Designing a nanobody against a histone H1-like protein from Skermanella

A helical surface that mixes leucines and alanines with amides and basic side chains poses a double problem: a binder must cover the nonpolar groups without stripping the polar ones of water and leaving them unpaired. The Skermanella histone H1-like protein presented such a site. All structures and changes in binding described here were computed, not measured.

Target: MDLTTKLPGMTDSALDTLNGNASRLLQVGTTAQKKAATALMPALEQELANRREAKVAAKKASDAAKPTPVRKRAVKKVAS

Starting nanobody: EVQLVESGGGLVQAGGSLRLSCVASGIDIEFNLMAWYRQPPGNERDWVATIWLDATDYADSVKGRFTVSRDNAKNTLYLQMNSLEPEDTATYYCWDADDNIWGQGTLVTVSS

Here is the predicted structure of the unmutated complex.
């Protein structure tokens, strides 16, 4: 199965693990590992960017749905 | 619970073949750095093969004779061992580098 079709379905934890491996192996991996990491990085970076954008959009939607707090003010400090 | 369970070891004559399996449960291994190691009797564990995605690498002593592969649908790592030699006698272990988990090992004995 093509790896790029699987990235959207991965959990955040699995995607972070994959990103950590790809970033590390790009620097210190074998020739085969560097080749695989280099090939993966564009799709991986795009999926990470997509998830950041989705998180921002979800927060914006959540904030817009929050009720405006209604404050009651104490109008007297002295009991009559 | 995360487990790796190796199987497929046994007694085989020199020149023979075996296929080892490592079944993973509790984790998906598709994107993890996975490896086979072996421990000859009385010696340290030696690296045999590594697989990450479609990148495979082998120790010089086994290159051309051993093949590592992965079946993602079965969540299983394989080691195909051909042209076995007495020096290949060892307990073979599957390792998940990302989680630092080892299997319990499967014994391969190659007789001359």

Residues are numbered sequentially along each chain, not by an antibody scheme. In the starting model, the binder's CDR1 formed a salt bridge from E30 to target K6 and laid F31 against target L3, K6, M10 and L18. In CDR2, W52 covered target N21, A22, L25, A36 and A37, while in CDR3, D98 hydrogen-bonded to target N21. Each step mutated the best design so far, the incumbent, and was compared with it.

1. F31W/L33Y/D54F was predicted to bring a gain in affinity. In CDR1, W31 kept the phenylalanine's partners and added target L7, while Y33 rested on target L25, where leucine had only grazed N21, R24 and Q33. In CDR2, D54 had brushed target A36, but F54 found no lasting partner, and binder D57 lost its hydrogen bond to target T30. The larger CDR1 rings plausibly buried more nonpolar surface, although no single mutation could be credited. All three were carried forward.

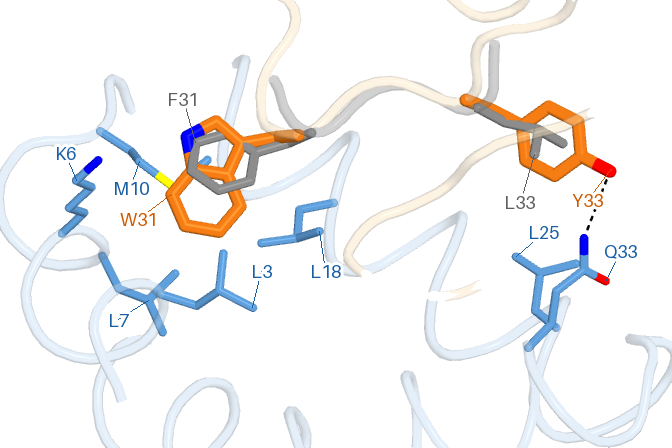
F31W and L33Y near target L3, L7, L18 and L25, with old side chains gray, new ones orange and target residues blue. In every panel, a dashed line is a polar contact in that particular model; only those that persist from model to model count as bonds in the text.

2. W31F/Y33L/F54T, as modelled, made binding much weaker. The variant had no reliable placement on the target. It undid the CDR1 changes that had reached target L7 and L25, but it also put threonine at binder position 54, so the causes could not be separated.

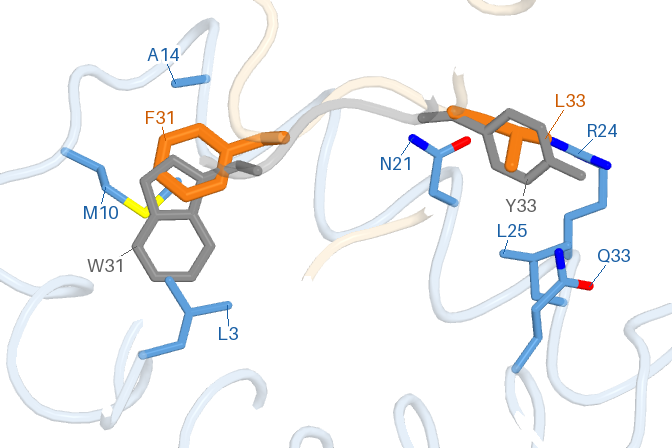
W31F and Y33L beside target L3, M10, A14, N21, R24, L25 and Q33.

3. W52H left the binder far inferior to the incumbent in predicted binding. W52 had spanned target L18, N21, A22, L25, A36 and A37, and with histidine no convincing complex emerged. The smaller, more polar ring probably could not cover this largely nonpolar patch.

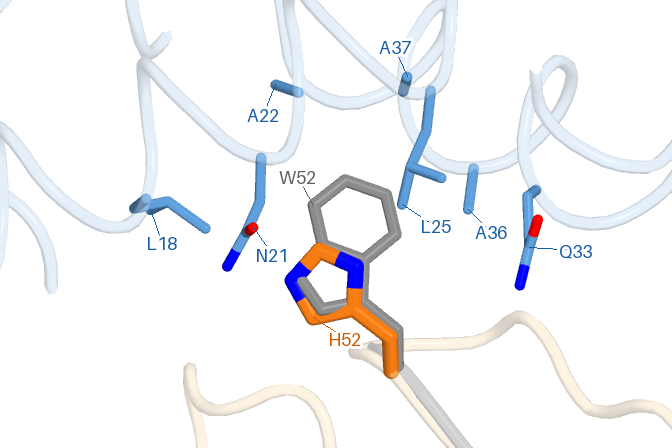
W52H laid onto the earlier design's pose, among target L18, N21, A22, L25, A36 and A37.

4. Y33R was computed to cause a large loss in affinity. The tyrosine had lain against target L25, whereas the arginine variant could not be placed with confidence. A flexible cation was presumably a poor substitute for a ring beside leucine, particularly with target R24 nearby.

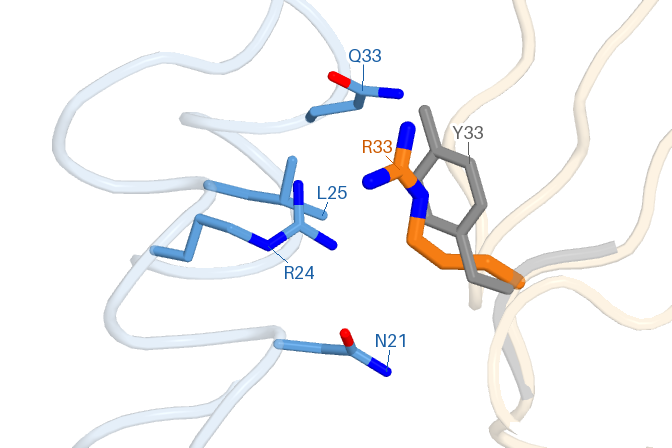
Y33R superimposed on the earlier pose, near target N21, R24, L25 and Q33.

5. D98Y, on this prediction, weakened binding greatly. The CDR3 aspartate had touched target T17 and hydrogen-bonded to N21; with tyrosine, the binding geometry became uncertain. A short carboxylate readily accepts a hydrogen bond from an amide, an arrangement that a bulky phenol might not have reproduced.

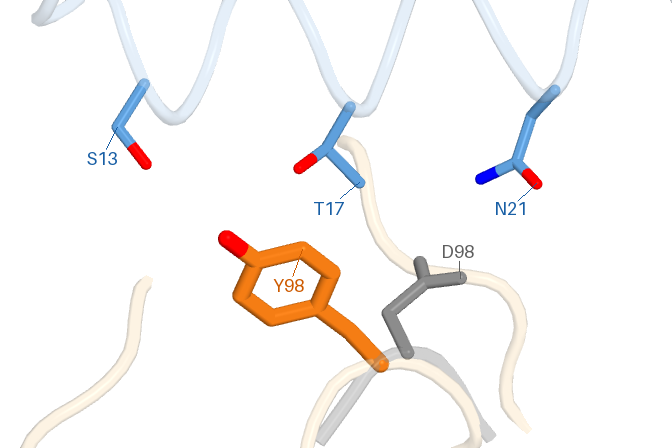
D98Y laid onto the earlier pose, beside target S13, T17 and N21.

6. A97R put the binder far behind the incumbent in modelled binding. A97, in CDR3, had made no steady target contact, and the variant gave no dependable pose, so the contacts did not explain the loss.

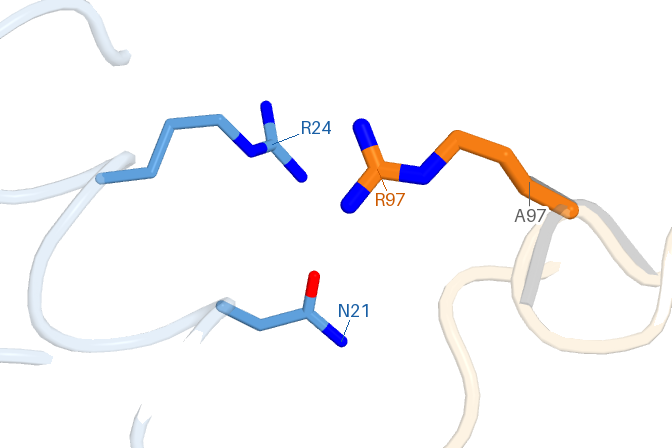
A97R superimposed on the earlier pose, near target N21 and R24.

7. W52F/D57G/D98M brought a steep fall in predicted affinity. It shrank the ring at binder position 52, removed a side chain that had skimmed target T30, and replaced the carboxylate paired with target N21. Any of these could have contributed to the lack of a well-defined complex.

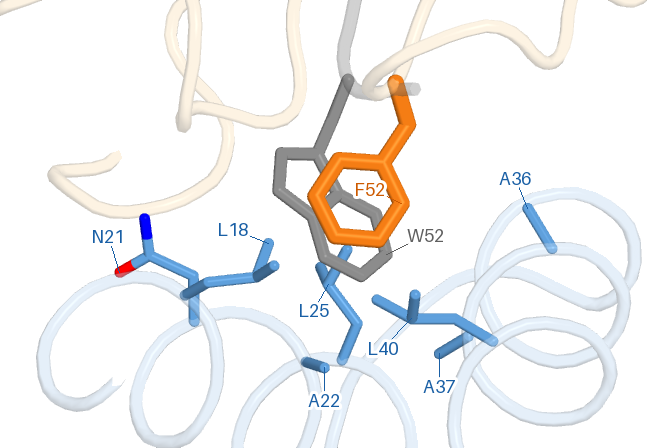
W52F among target L18, N21, A22, L25, A36, A37 and L40.

8. T56L was predicted to make binding much weaker. T56 had only brushed target A32, yet the leucine variant had no trustworthy pose. So slight a contact explained little, though the β-branched threonine may have helped to shape CDR2.

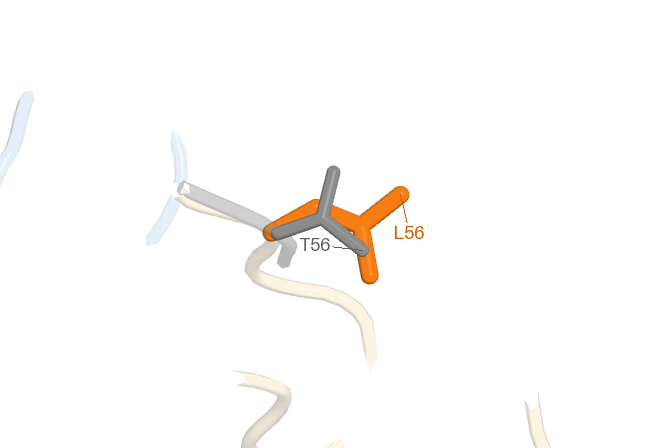
T56L laid onto the earlier pose, with no target residue close enough to be drawn.

9. D57Q left the binder far below the incumbent in computed binding. In the incumbent, D57 had merely grazed target T30, but the longer, neutral glutamine left the whole placement in doubt. The contacts offered no clear reason.

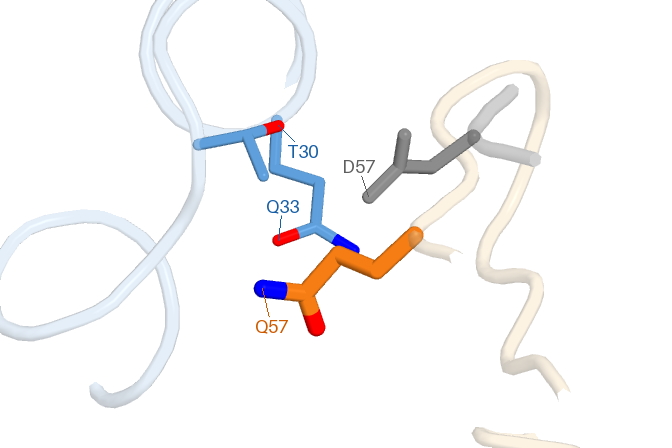
D57Q beside target T30 and Q33.

10. Y33F/F54Y/D98I gave a large predicted loss in affinity. It took the hydroxyl from the ring beside target L25, added one to a ring without a steady partner, and removed the hydrogen-bonding side chain facing target N21. No reliable complex resulted. The last change echoed step 5, although its share of the loss was unknown.

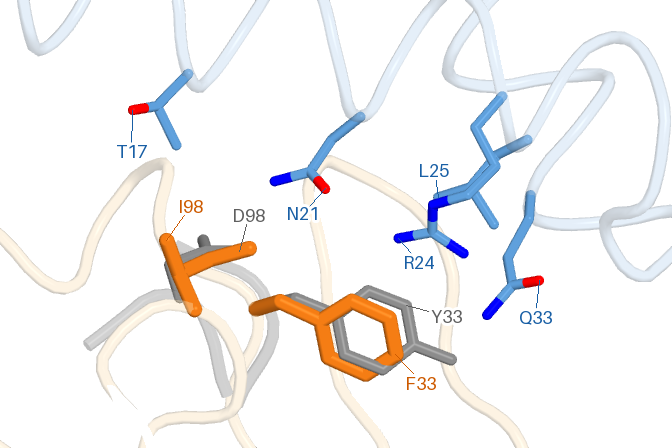
Y33F and D98I superimposed on the earlier pose, near target T17, N21, R24, L25 and Q33.

11. F54Y/A55S/T56L, as modelled, weakened binding sharply. The methyl group of binder A55 had fitted against target A32 and Q33, and the more polar variant could not be positioned reliably. Because T56L had been very costly alone, the result said little about the other two mutations.

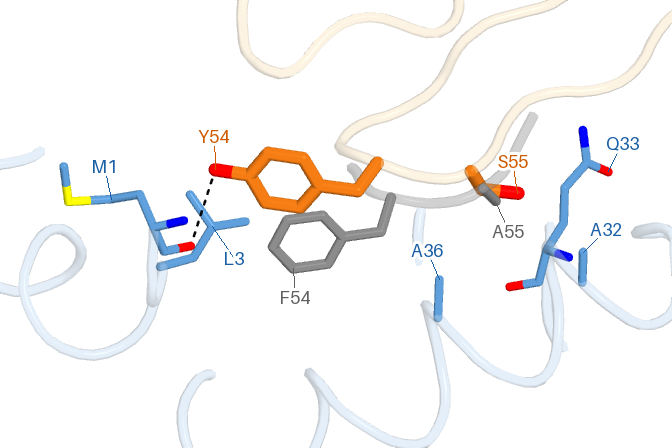
A55S and F54Y near target M1, L3, A32, Q33 and A36.

12. L53V/D57G/D98W made the binder far inferior to the incumbent in expected binding. Binder L53 had reached target A36 and L40, which the shorter valine might have missed. Glycine could have loosened CDR2, and tryptophan replaced the carboxylate at target N21. With three mutations and no credible pose, these explanations remained entangled.

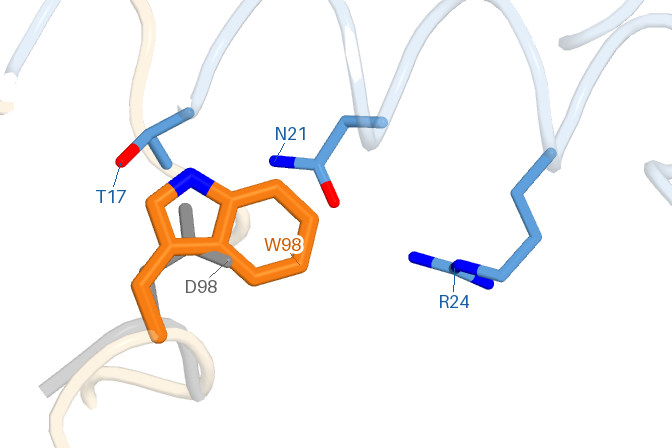
D98W laid onto the earlier pose, beside target T17, N21 and R24.

13. L53H was predicted to cost a great deal of affinity. The leucine's partners, target A36 and L40, offered only hydrocarbon side chains, and with histidine the complex was no longer well defined. A polar ring there would probably have given up water without gaining a hydrogen bond.

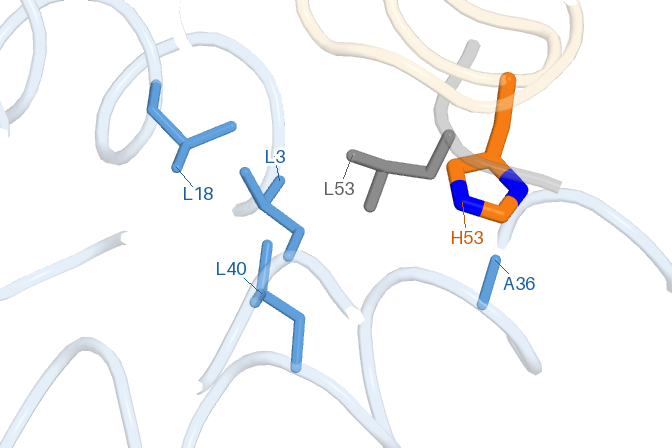
L53H among target L3, L18, A36 and L40.

14. N32R, on this prediction, made binding stronger. Neither asparagine nor arginine at this CDR1 position touched the target consistently, so the contacts did not account for the gain. An indirect effect on the flanking binder residues, W31 and Y33, was one possibility. The variant became the incumbent.

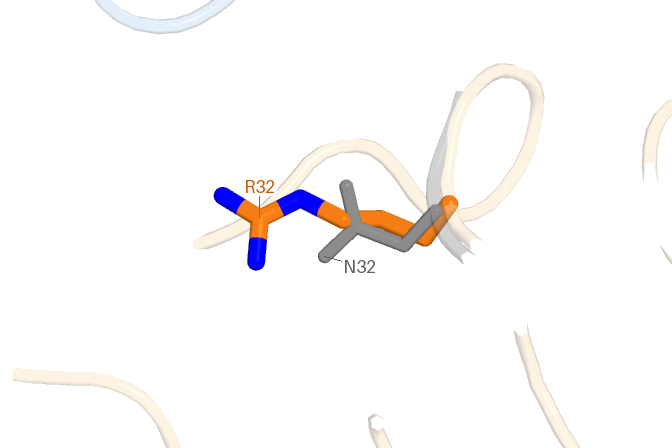
N32R, with no target residue close enough to be drawn.

15. A55I left the binder far behind the new incumbent in predicted binding. Isoleucine kept the alanine's contacts with target A32 and Q33 and added A36. Elsewhere, however, binder L53 lost target A36, W31 lost target L7, and F54 lost target K35, which it had by then engaged. The bulkier side chain seemed to have gained its contact by displacing its CDR2 neighbours.

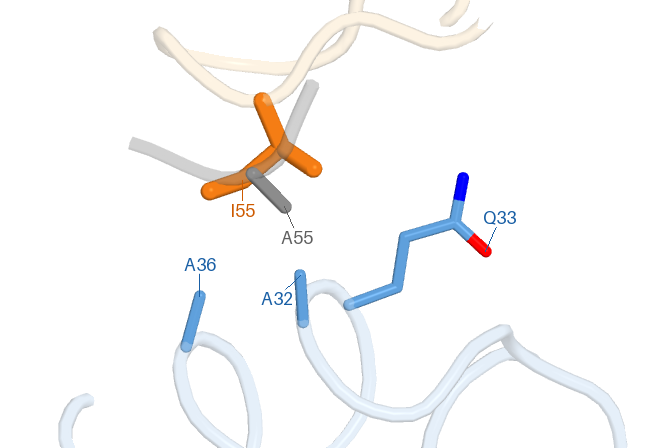
A55I against target A32, Q33 and A36.

16. A97R, now made alongside R32, gave a predicted gain in affinity. The alanine had lacked a steady partner, the arginine lay near the like charge of target R24, and binder W31 lost target L7, none of which explained an improvement. This variant differed from that of step 6 only by N32R, so the mutation's computed effect depended on its background. It was kept.

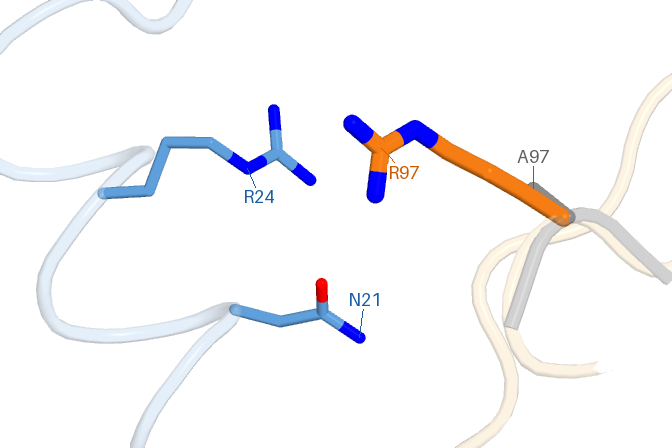
A97R near target N21 and R24.

The best design overall carried F31W/N32R/L33Y/D54F/A97R and was predicted to bind far better than the starting nanobody, through a confidently modelled interface.

Final nanobody: EVQLVESGGGLVQAGGSLRLSCVASGIDIEWRYMAWYRQPPGNERDWVATIWLFATDYADSVKGRFTVSRDNAKNTLYLQMNSLEPEDTATYYCWDRDDNIWGQGTLVTVSS

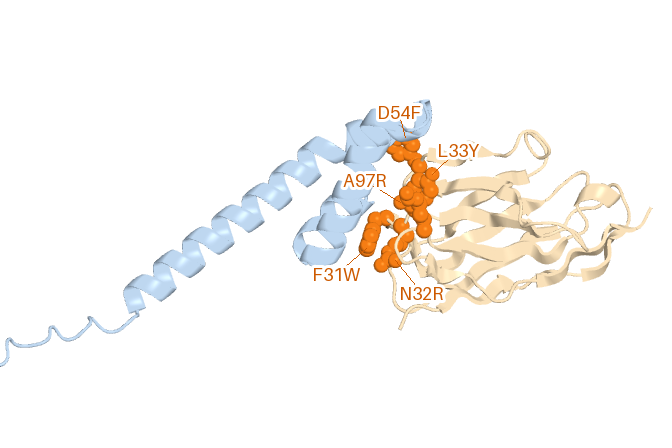
The final complex, with the target pale blue, the binder pale orange and side chains that differ from the start as orange spheres.

The predictions favored large aromatic side chains over this target's nonpolar patches. Binder W52 spanned the surface around target L18, A22, L25, A36 and A37, and W31 covered target L3, M10, A14, T17 and L18. In the final model, binder Y33 rested on target L25 and hydrogen-bonded to target Q33, while F54 met target M1, K35 and A36, although the rings at 31, 33 and 54 had been introduced only as a group. Beside them, the models preferred an aliphatic leucine at binder position 53, against target A36, and a small alanine at 55, against target A32 and Q33.

The favored polar contacts came from acidic binder residues: D98 hydrogen-bonded to target N21, and D28 and E30, neither tested by mutation, formed salt bridges with target K6. Arginine was favored at binder position 32, and at 97 only once R32 was present, for reasons the contacts did not reveal. The predictions argued against histidine at binder positions 52 and 53, arginine at 33, extra bulk at 55 and large or nonpolar replacements for D98. They also disfavored T56L and D57Q, a warning that a residue making little contact was not necessarily free to change.